Side-chain swaps in a nanobody against a cellobiose-specific IIA component

The target was the putative cellobiose-specific IIA component of a phosphotransferase system (PTS) from Bacillota.

Target sequence: MDEKTVEQSMQLILHSGTGRSAVIEAIQVLAQDHDIEKARKSIEAAGQEIGKAHDIQTAMMSAECDGQPVEKSILLIHAQDHFMTSLAVRDMAKLMVDLYEDLKKG

Starting nanobody, numbered sequentially along its chain: QVQLVESGGALVQPGGSLRLSCAASGFTYSISYMRWYRQAPGKEREWVAGILLASGSTSYEDSVEGRFTISRDDARNTVYLQMNSLKPEDTAVYYCTKFFEDPETYVVNDYWGQGTQVTVSS

In silico complex, binder last:
């Protein structure tokens, strides 16, 4: 496997996994302290961590489009799974906060 | 209980060599990737080298490839960074990190040592 692809894959996993765990924690804390603004700020900060993974993914896609394809591997596939699931969890968490806010108004 | 301890940082002249060590303790078995990062004054941390512990595969940042070598000693649970042909721009605090992914939950952790100072100066 290309040596740079190994590090890129590990960075994808790291930033995605760290961000995903922070998003989950933000929802767990919201359930305890009921602080909507804090939860949104925490999810935003976690989203910036996932954004670092997104930058890596974008760079890999751009390189492939420019004729420098990334070598495929199970490690890279695993990294993509971490990245995509982190985005999904972030998006669902944003919706959960909005729903929680609406329910508190009623 | 989980610890990474770096050592070997020193002041050296340009063209010199150093060997950094990173002793790891308190870790359980999992997918594991150990890396060296560095941070120069006023700059962001940058990746230097990595080693996949299962396979021994190594990887390097372009600016250090051919000059730096990452290696391991499984009996001592230690990773090394041999730095040759040192340049003033290699001056930085060097950090050892260990990536850990829980094989059952897929929770990810990245552990960092305290850092060791490398200074390349006349």
């Amino acid at each position: 496997m290309d040596e740079k692809t190994v590090e890129q894959s590990m960075q994808l996993i790291l930033h995605s996994g760290t961000g995903r765990s922070a998003v989950i924690e933000a929802i767990q804390v919201l359930a305890q302290d009921h602080d909507i603004e804090k939860a949104r700020k925490s999810i935003e900060a976690a989203g910036q961590e996932i954004g670092k993974a997104h930058d890596i993914q974008t760079a890999m896609m751009s390189a492939e489009c420019d004729g420098q394809p990334v070598e495929k591997s199970i490690l890279l596939i695993h990294a993509q799974d971490h990245f995509m699931t982190s985005l999904a969890v972030r998006d669902m968490a944003k919706l959960m906060v909005d729903l929680y806010e609406d329910l508190k108004k009623g | 209980q989980v610890q990474l301890v770096e050592s070997g940082g020193a002041l050296v002249q340009p063209g010199g060599s150093l060997r950094l060590s990173c002793a790891a303790s308190g870790f359980t078995y999992s997918i594991s990737y150990m890396r060296w990062y560095r941070q120069a004054p006023g700059k962001e941390r940058e990746w230097v080298a990595g080693i996949l512990l299962a396979s021994g595969s190594t990887s390097y940042e372009d600016s250090v490839e051919g000059r730096f070598t990452i290696s391991r000693d499984d009996a001592r649970n230690t990773v090394y960074l041999q730095m040759n042909s040192l340049k003033p721009e290699d001056t930085a605090v060097y950090y050892c990190t260990k990536f850990f992914e829980d094989p059952e939950t897929y929770v990810v952790n990245d552990y960092w040592g305290q850092g060791t100072q490398v200074t390349v100066s006349s």

All structures and outcomes here were computed predictions, not laboratory measurements.

The first variant made the binder swaps L52→M + S59→R + Y106→Q + D110→I, the first two in the CDR2 loop and the others in CDR3. The starting design, as first incumbent, had no reliable placement on the target, so the old residues' contacts were unknown. The variant was predicted to lose affinity. It could not be placed reliably either, leaving the loss unexplained.

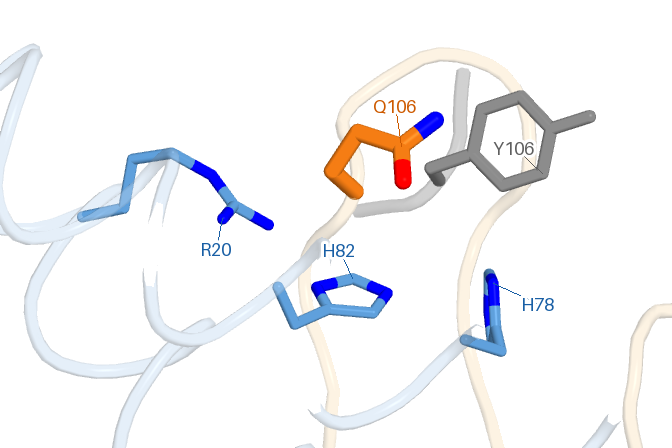
Binder swap Y106→Q with target R20, H78 and H82, showing the old side chain in gray, the new in orange and target residues in blue. Only one of the repeated predictions is pictured each time, with dashes for its possible hydrogen bonds; the text counts only contacts that most of the models share.

Y33→H + L52→W + T58→V + E101→Y altered all three binding loops, again at positions with unknown partners. After these swaps, the binder was expected to hold the target more loosely than the incumbent did. Its position stayed uncertain, and no single swap could be blamed.

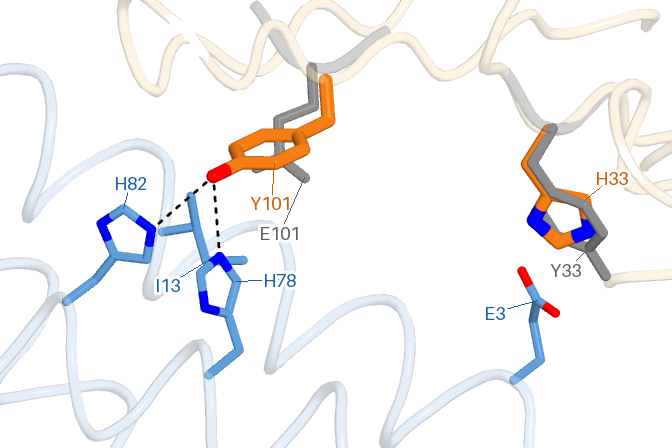
E101→Y + Y33→H with target E3, I13, H78 and H82, the old binder overlaid on the new pose.

Y33→D exchanged an aromatic ring in the binder's CDR1 for a short acid. Predicted affinity worsened. The loss belonged to this swap alone, although there were no dependable contacts to explain it.

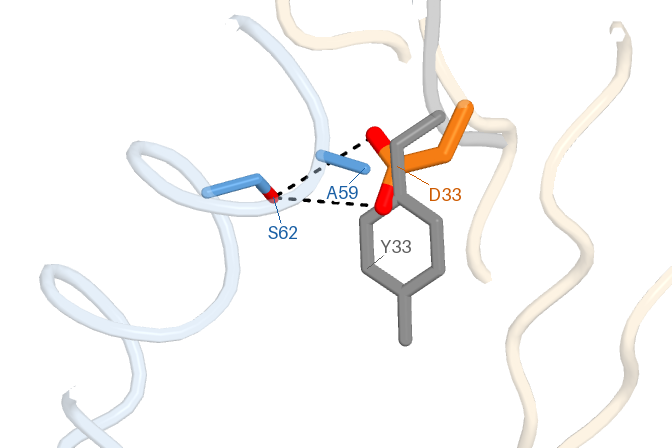
Y33→D with target A59 and S62, the old binder overlaid on the new pose.

F99→W + Y106→H enlarged one CDR3 ring and made another smaller. Their computed effect was to reduce binding. No settled arrangement emerged to show which change mattered.

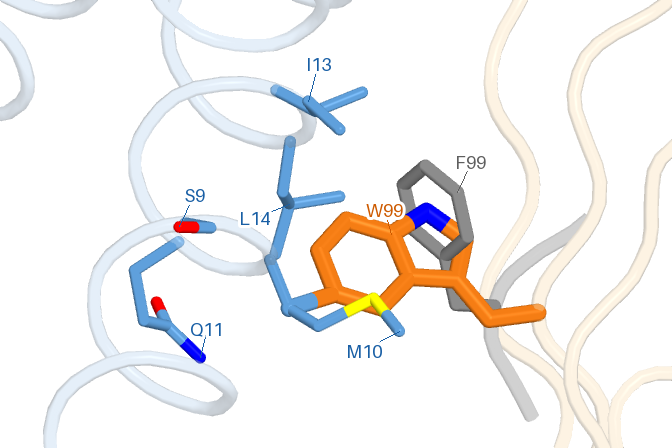
F99→W with target S9, M10, Q11, I13 and L14.

Y33→Q + L52→D put polar groups in place of largely hydrophobic side chains in CDR1 and CDR2. This variant was predicted to lose affinity. Removing nonpolar surface may have hurt, but the modelled complex was too uncertain to confirm that.

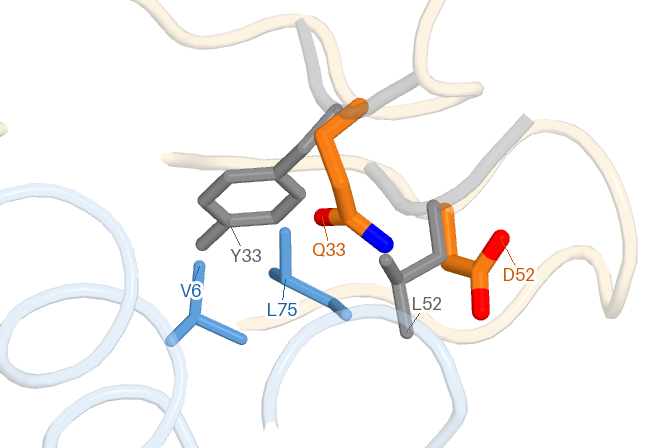
Y33→Q + L52→D with target V6 and L75, the old binder overlaid on the new pose.

Y33→K gave the same CDR1 position a flexible, positively charged side chain. The binder's modelled grip was looser than the incumbent's. Its contacts remained unknown, but charges of both signs had now fared worse than tyrosine.

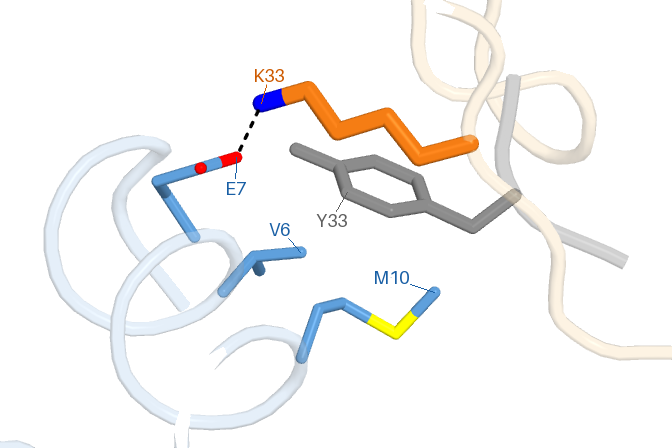
Y33→K with target V6, E7 and M10.

Y33→I replaced the tyrosine with a branched hydrocarbon. Computed affinity declined, still without a trustworthy placement. Hydrophobicity alone was apparently no substitute for what tyrosine offered.

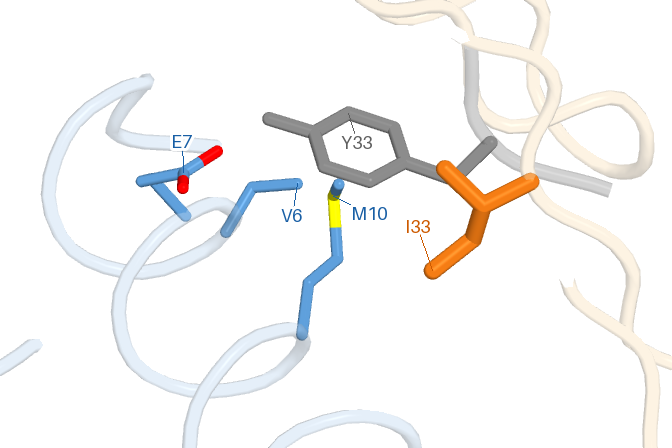
Y33→I with target V6, E7 and M10.

Y33→R + L52→P + T58→V + Y106→F added a charge to CDR1, put a proline in CDR2 and removed hydroxyls at binder positions 58 and 106. The predicted result was reduced binding, with no clear geometry to account for it. The starting design remained the incumbent.

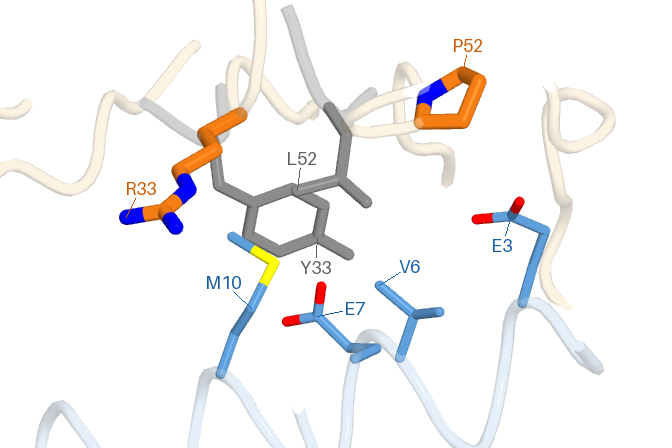
Y33→R + L52→P with target E3, V6, E7 and M10.

S59→E replaced a small CDR2 serine, whose contacts were unknown, with a longer acidic side chain. The variant was predicted to gain a great deal of affinity and became the incumbent. The binder now had a well-defined position, with E59 lying against target K4 and V6 and hydrogen bonding to the backbone of target T5, V6 and E7. Those residues begin a helix, where backbone NH groups lack their usual partners and carry partial positive charge. Glutamate probably capped this helix end, supplying an anchor for which serine had neither the reach nor the charge.

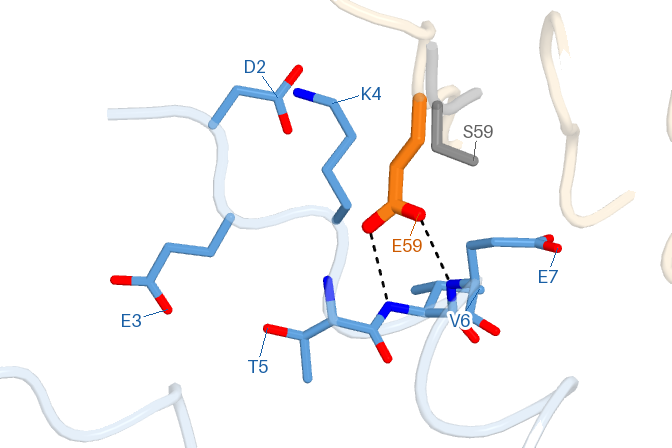
S59→E with target residues D2 through E7.

F99→Y + E101→H changed two CDR3 residues of the new incumbent. Binder F99 had rested on target M10, I13 and L14, while E101 had lain against target H78 and hydrogen bonded to it and to H82. After the swaps, the binder was expected to hold on far more loosely. It also lost its defined placement. A hydroxyl may have been unwelcome on the hydrophobic patch, or histidine may have been a poor replacement for an acid facing other histidines. The variant could not separate these possibilities.

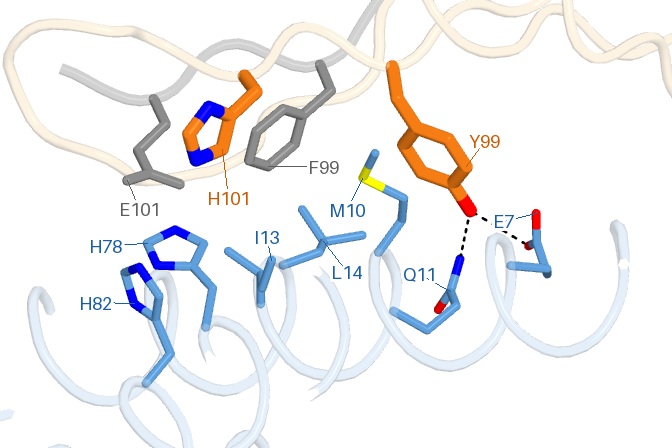
F99→Y + E101→H with target residues including M10, I13, L14, H78 and H82.

I31→L shifted the branch point of a CDR1 side chain that had only grazed target M10, L75 and H78. Predicted affinity was about the same, and the incumbent stayed. Binder L31 brushed L75 and H78, while a hydrogen bond from the backbone of binder Y106 to target R20 disappeared. One marginal contact had seemingly been traded for another.

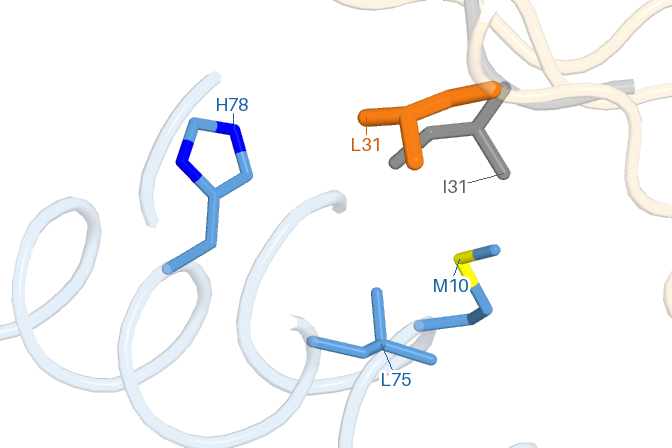
I31→L with target M10, L75 and H78.

S57→T + F99→I altered a CDR2 serine with no stable contact and the phenylalanine lying on target M10, I13 and L14. Their computed effect was to boost binding, and both were carried forward. Binder T57 just reached target V6, and I99 kept the packing against M10 and L14. Elsewhere, binder Y33 settled against target E7, while the salt bridge from binder R35 to E7 and the backbone bond from binder Y106 to target R20 were lost. A smaller hydrophobe at position 99 may have let the surfaces fit differently, but neither swap was tested alone.

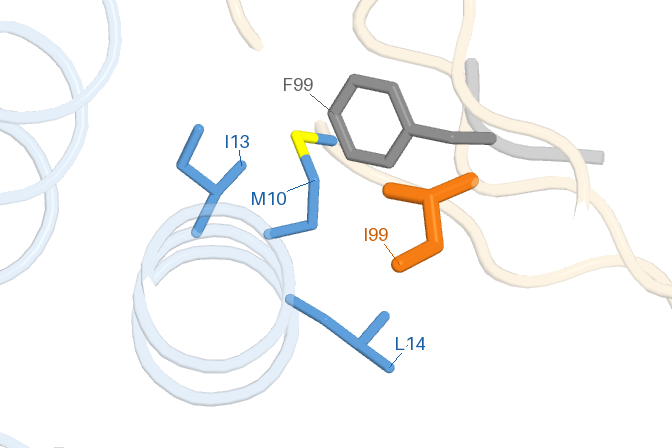
F99→I with target M10, I13 and L14.

In S30→G + I31→L + L53→I + D110→E, the first three binder residues had no persistent target contact in the incumbent, and D110 in CDR3 had leaned on target L14. The variant was predicted to gain affinity, so all four swaps entered the incumbent. Binder L31 now packed against target M10 and L75, E110 stayed on L14, and G30 and I53 made no lasting contact. The added hydrophobic packing was a plausible cause, yet I31→L alone had been neutral earlier. Any benefit from it probably depended on its surroundings, perhaps the flexible glycine next door or the smaller residue at position 99.

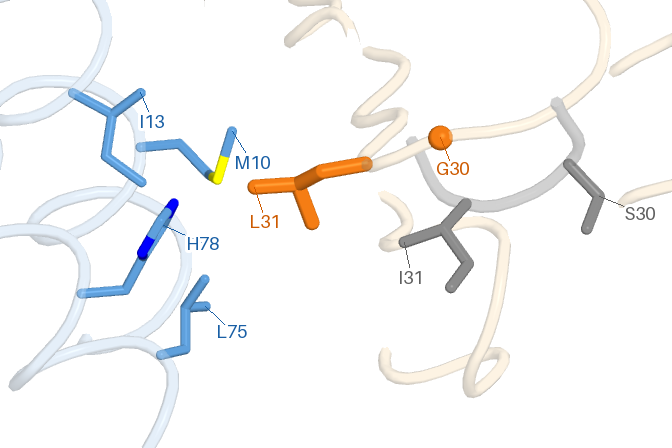
I31→L + S30→G with target M10, I13, L75 and H78.

V107→R + N109→S changed a CDR3 valine that had skimmed target S21 and an asparagine with no regular partner. The binder was expected to hold on about as tightly as the incumbent, and the swaps were not kept. Binder R107 likewise only skimmed S21, S109 remained unengaged, and binder E65 came near the similarly charged target D2. Both swapped positions were probably too peripheral to matter much.

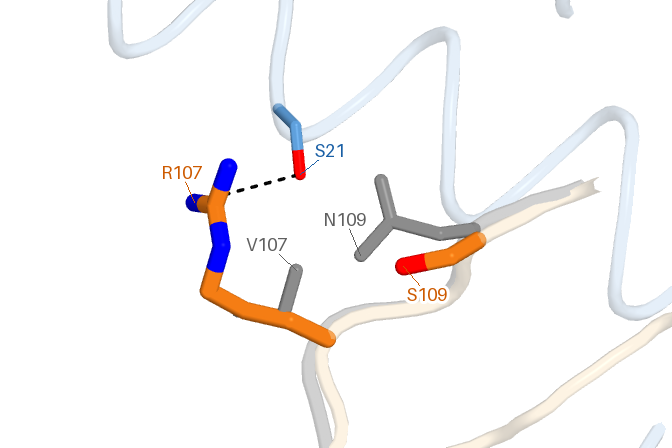
V107→R + N109→S with target S21.

I99→V + E101→L shortened the binder side chain on target M10 and L14 and removed the acid bonded to target H78 and H82. Predicted affinity worsened sharply, and the binder could no longer be placed with confidence. Leucine's side chain cannot form hydrogen bonds, and valine offers less packing surface. This second large loss involving E101 suggested that its bonds mattered, although position 99 had changed both times as well.

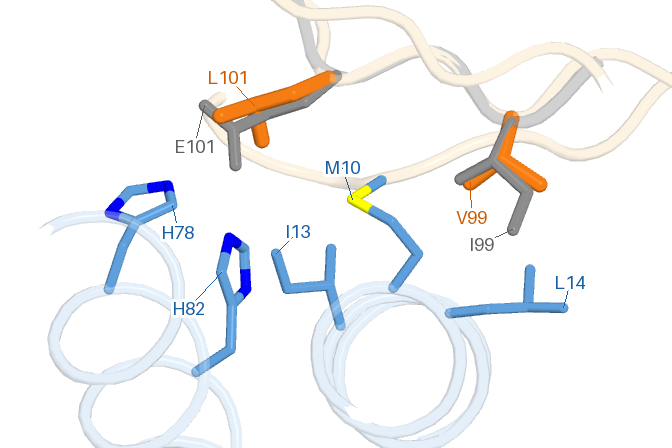
E101→L + I99→V with target M10, I13, L14, H78 and H82, the variant overlaid on the earlier design's pose.

Y33→W enlarged the binder ring that had lain against target V6, E7 and M10 and hydrogen bonded to E7. Its modelled effect was to reduce binding. W33 packed against target M10, I13 and L75, with no bond to E7. Binder R35 regained its salt bridge to E7 and touched M10, and binder T57 met target E3. However, binder L31 lost its packing on target M10, W47 its packing on target K4, and Y37 its hydrogen bond to target Q11. Tyrosine's particular size and hydroxyl seemed to suit this site, an inference consistent with the earlier losses for aspartate, lysine and isoleucine.

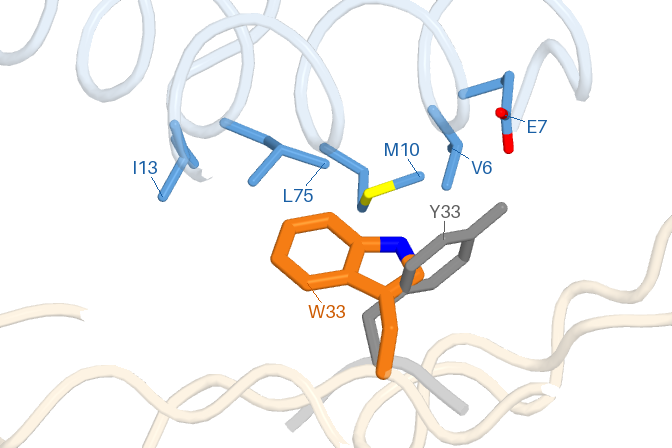
Y33→W with target V6, E7, M10, I13 and L75.

Y33→L + I99→F + Y106→Q + V108→D changed that tyrosine along with three CDR3 residues. Binder I99 had contacted target M10 and L14, Y106 had rested on target H78, and V108 had covered target I13, L14 and G17. The variant was predicted to lose much of its affinity, and no reliable complex remained. Placing aspartate against a nonpolar helix face was probably costly, as was removing the tyrosines. Phenylalanine at position 99 had been compatible with a defined interface before, making it a less likely sole cause.

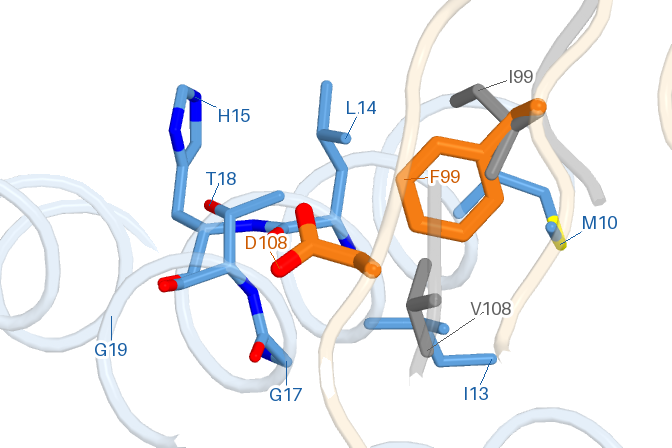
V108→D + I99→F with target residues including M10, I13, L14 and G17, the variant overlaid on the earlier design's pose.

The best design overall therefore carried S30→G + I31→L + L53→I + S57→T + S59→E + F99→I + D110→E. It had a confidently modelled interface and was predicted to bind far better than the starting nanobody.

Final sequence: QVQLVESGGALVQPGGSLRLSCAASGFTYGLSYMRWYRQAPGKEREWVAGILIASGTTEYEDSVEGRFTISRDDARNTVYLQMNSLKPEDTAVYYCTKIFEDPETYVVNEYWGQGTQVTVSS

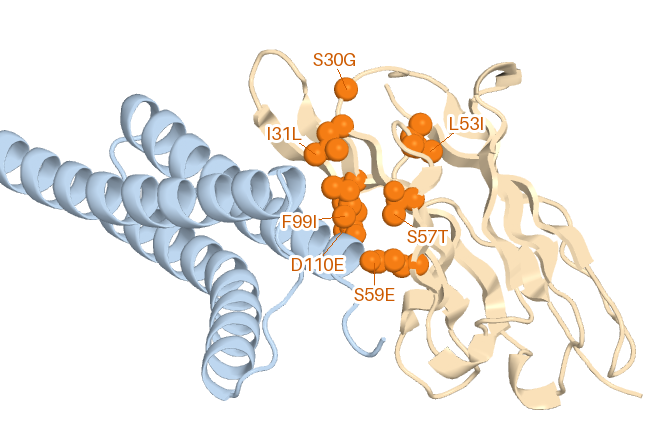
The whole final complex, with the target in pale blue, the binder in pale orange and side chains differing from the start as orange spheres.

Above all, the predictions favored glutamate at binder position 59, where it could cap the target helix at T5, V6 and E7. This was the only swap to improve predicted binding on its own. Framework residues supported that end of the interface: binder W47 hydrogen bonded to target E7, Y37 to target Q11 and the Y60 backbone to target K4. Binder D62 formed a salt bridge with K4 despite lying near the acidic target D2.

Across the target's nonpolar surface, the predictions favored medium-sized aliphatic side chains, with binder L52 on target V6, L31 on M10 and L75, I99 on M10 and L14, and V108 on I13, L14 and G17. They also favored keeping tyrosine at binder position 33 to combine packing with a hydrogen bond to target E7, an acid at 101 facing target H78 and H82, and an aromatic ring at 106 against H78. The evidence for positions 52, 99, 101, 106 and 108 came only from contacts and combined swaps, while positions 107 and 109 tolerated the changes tried. The predictions argued against replacing binder Y33 and, less directly, against removing the E101 carboxylate or putting a charge at position 108.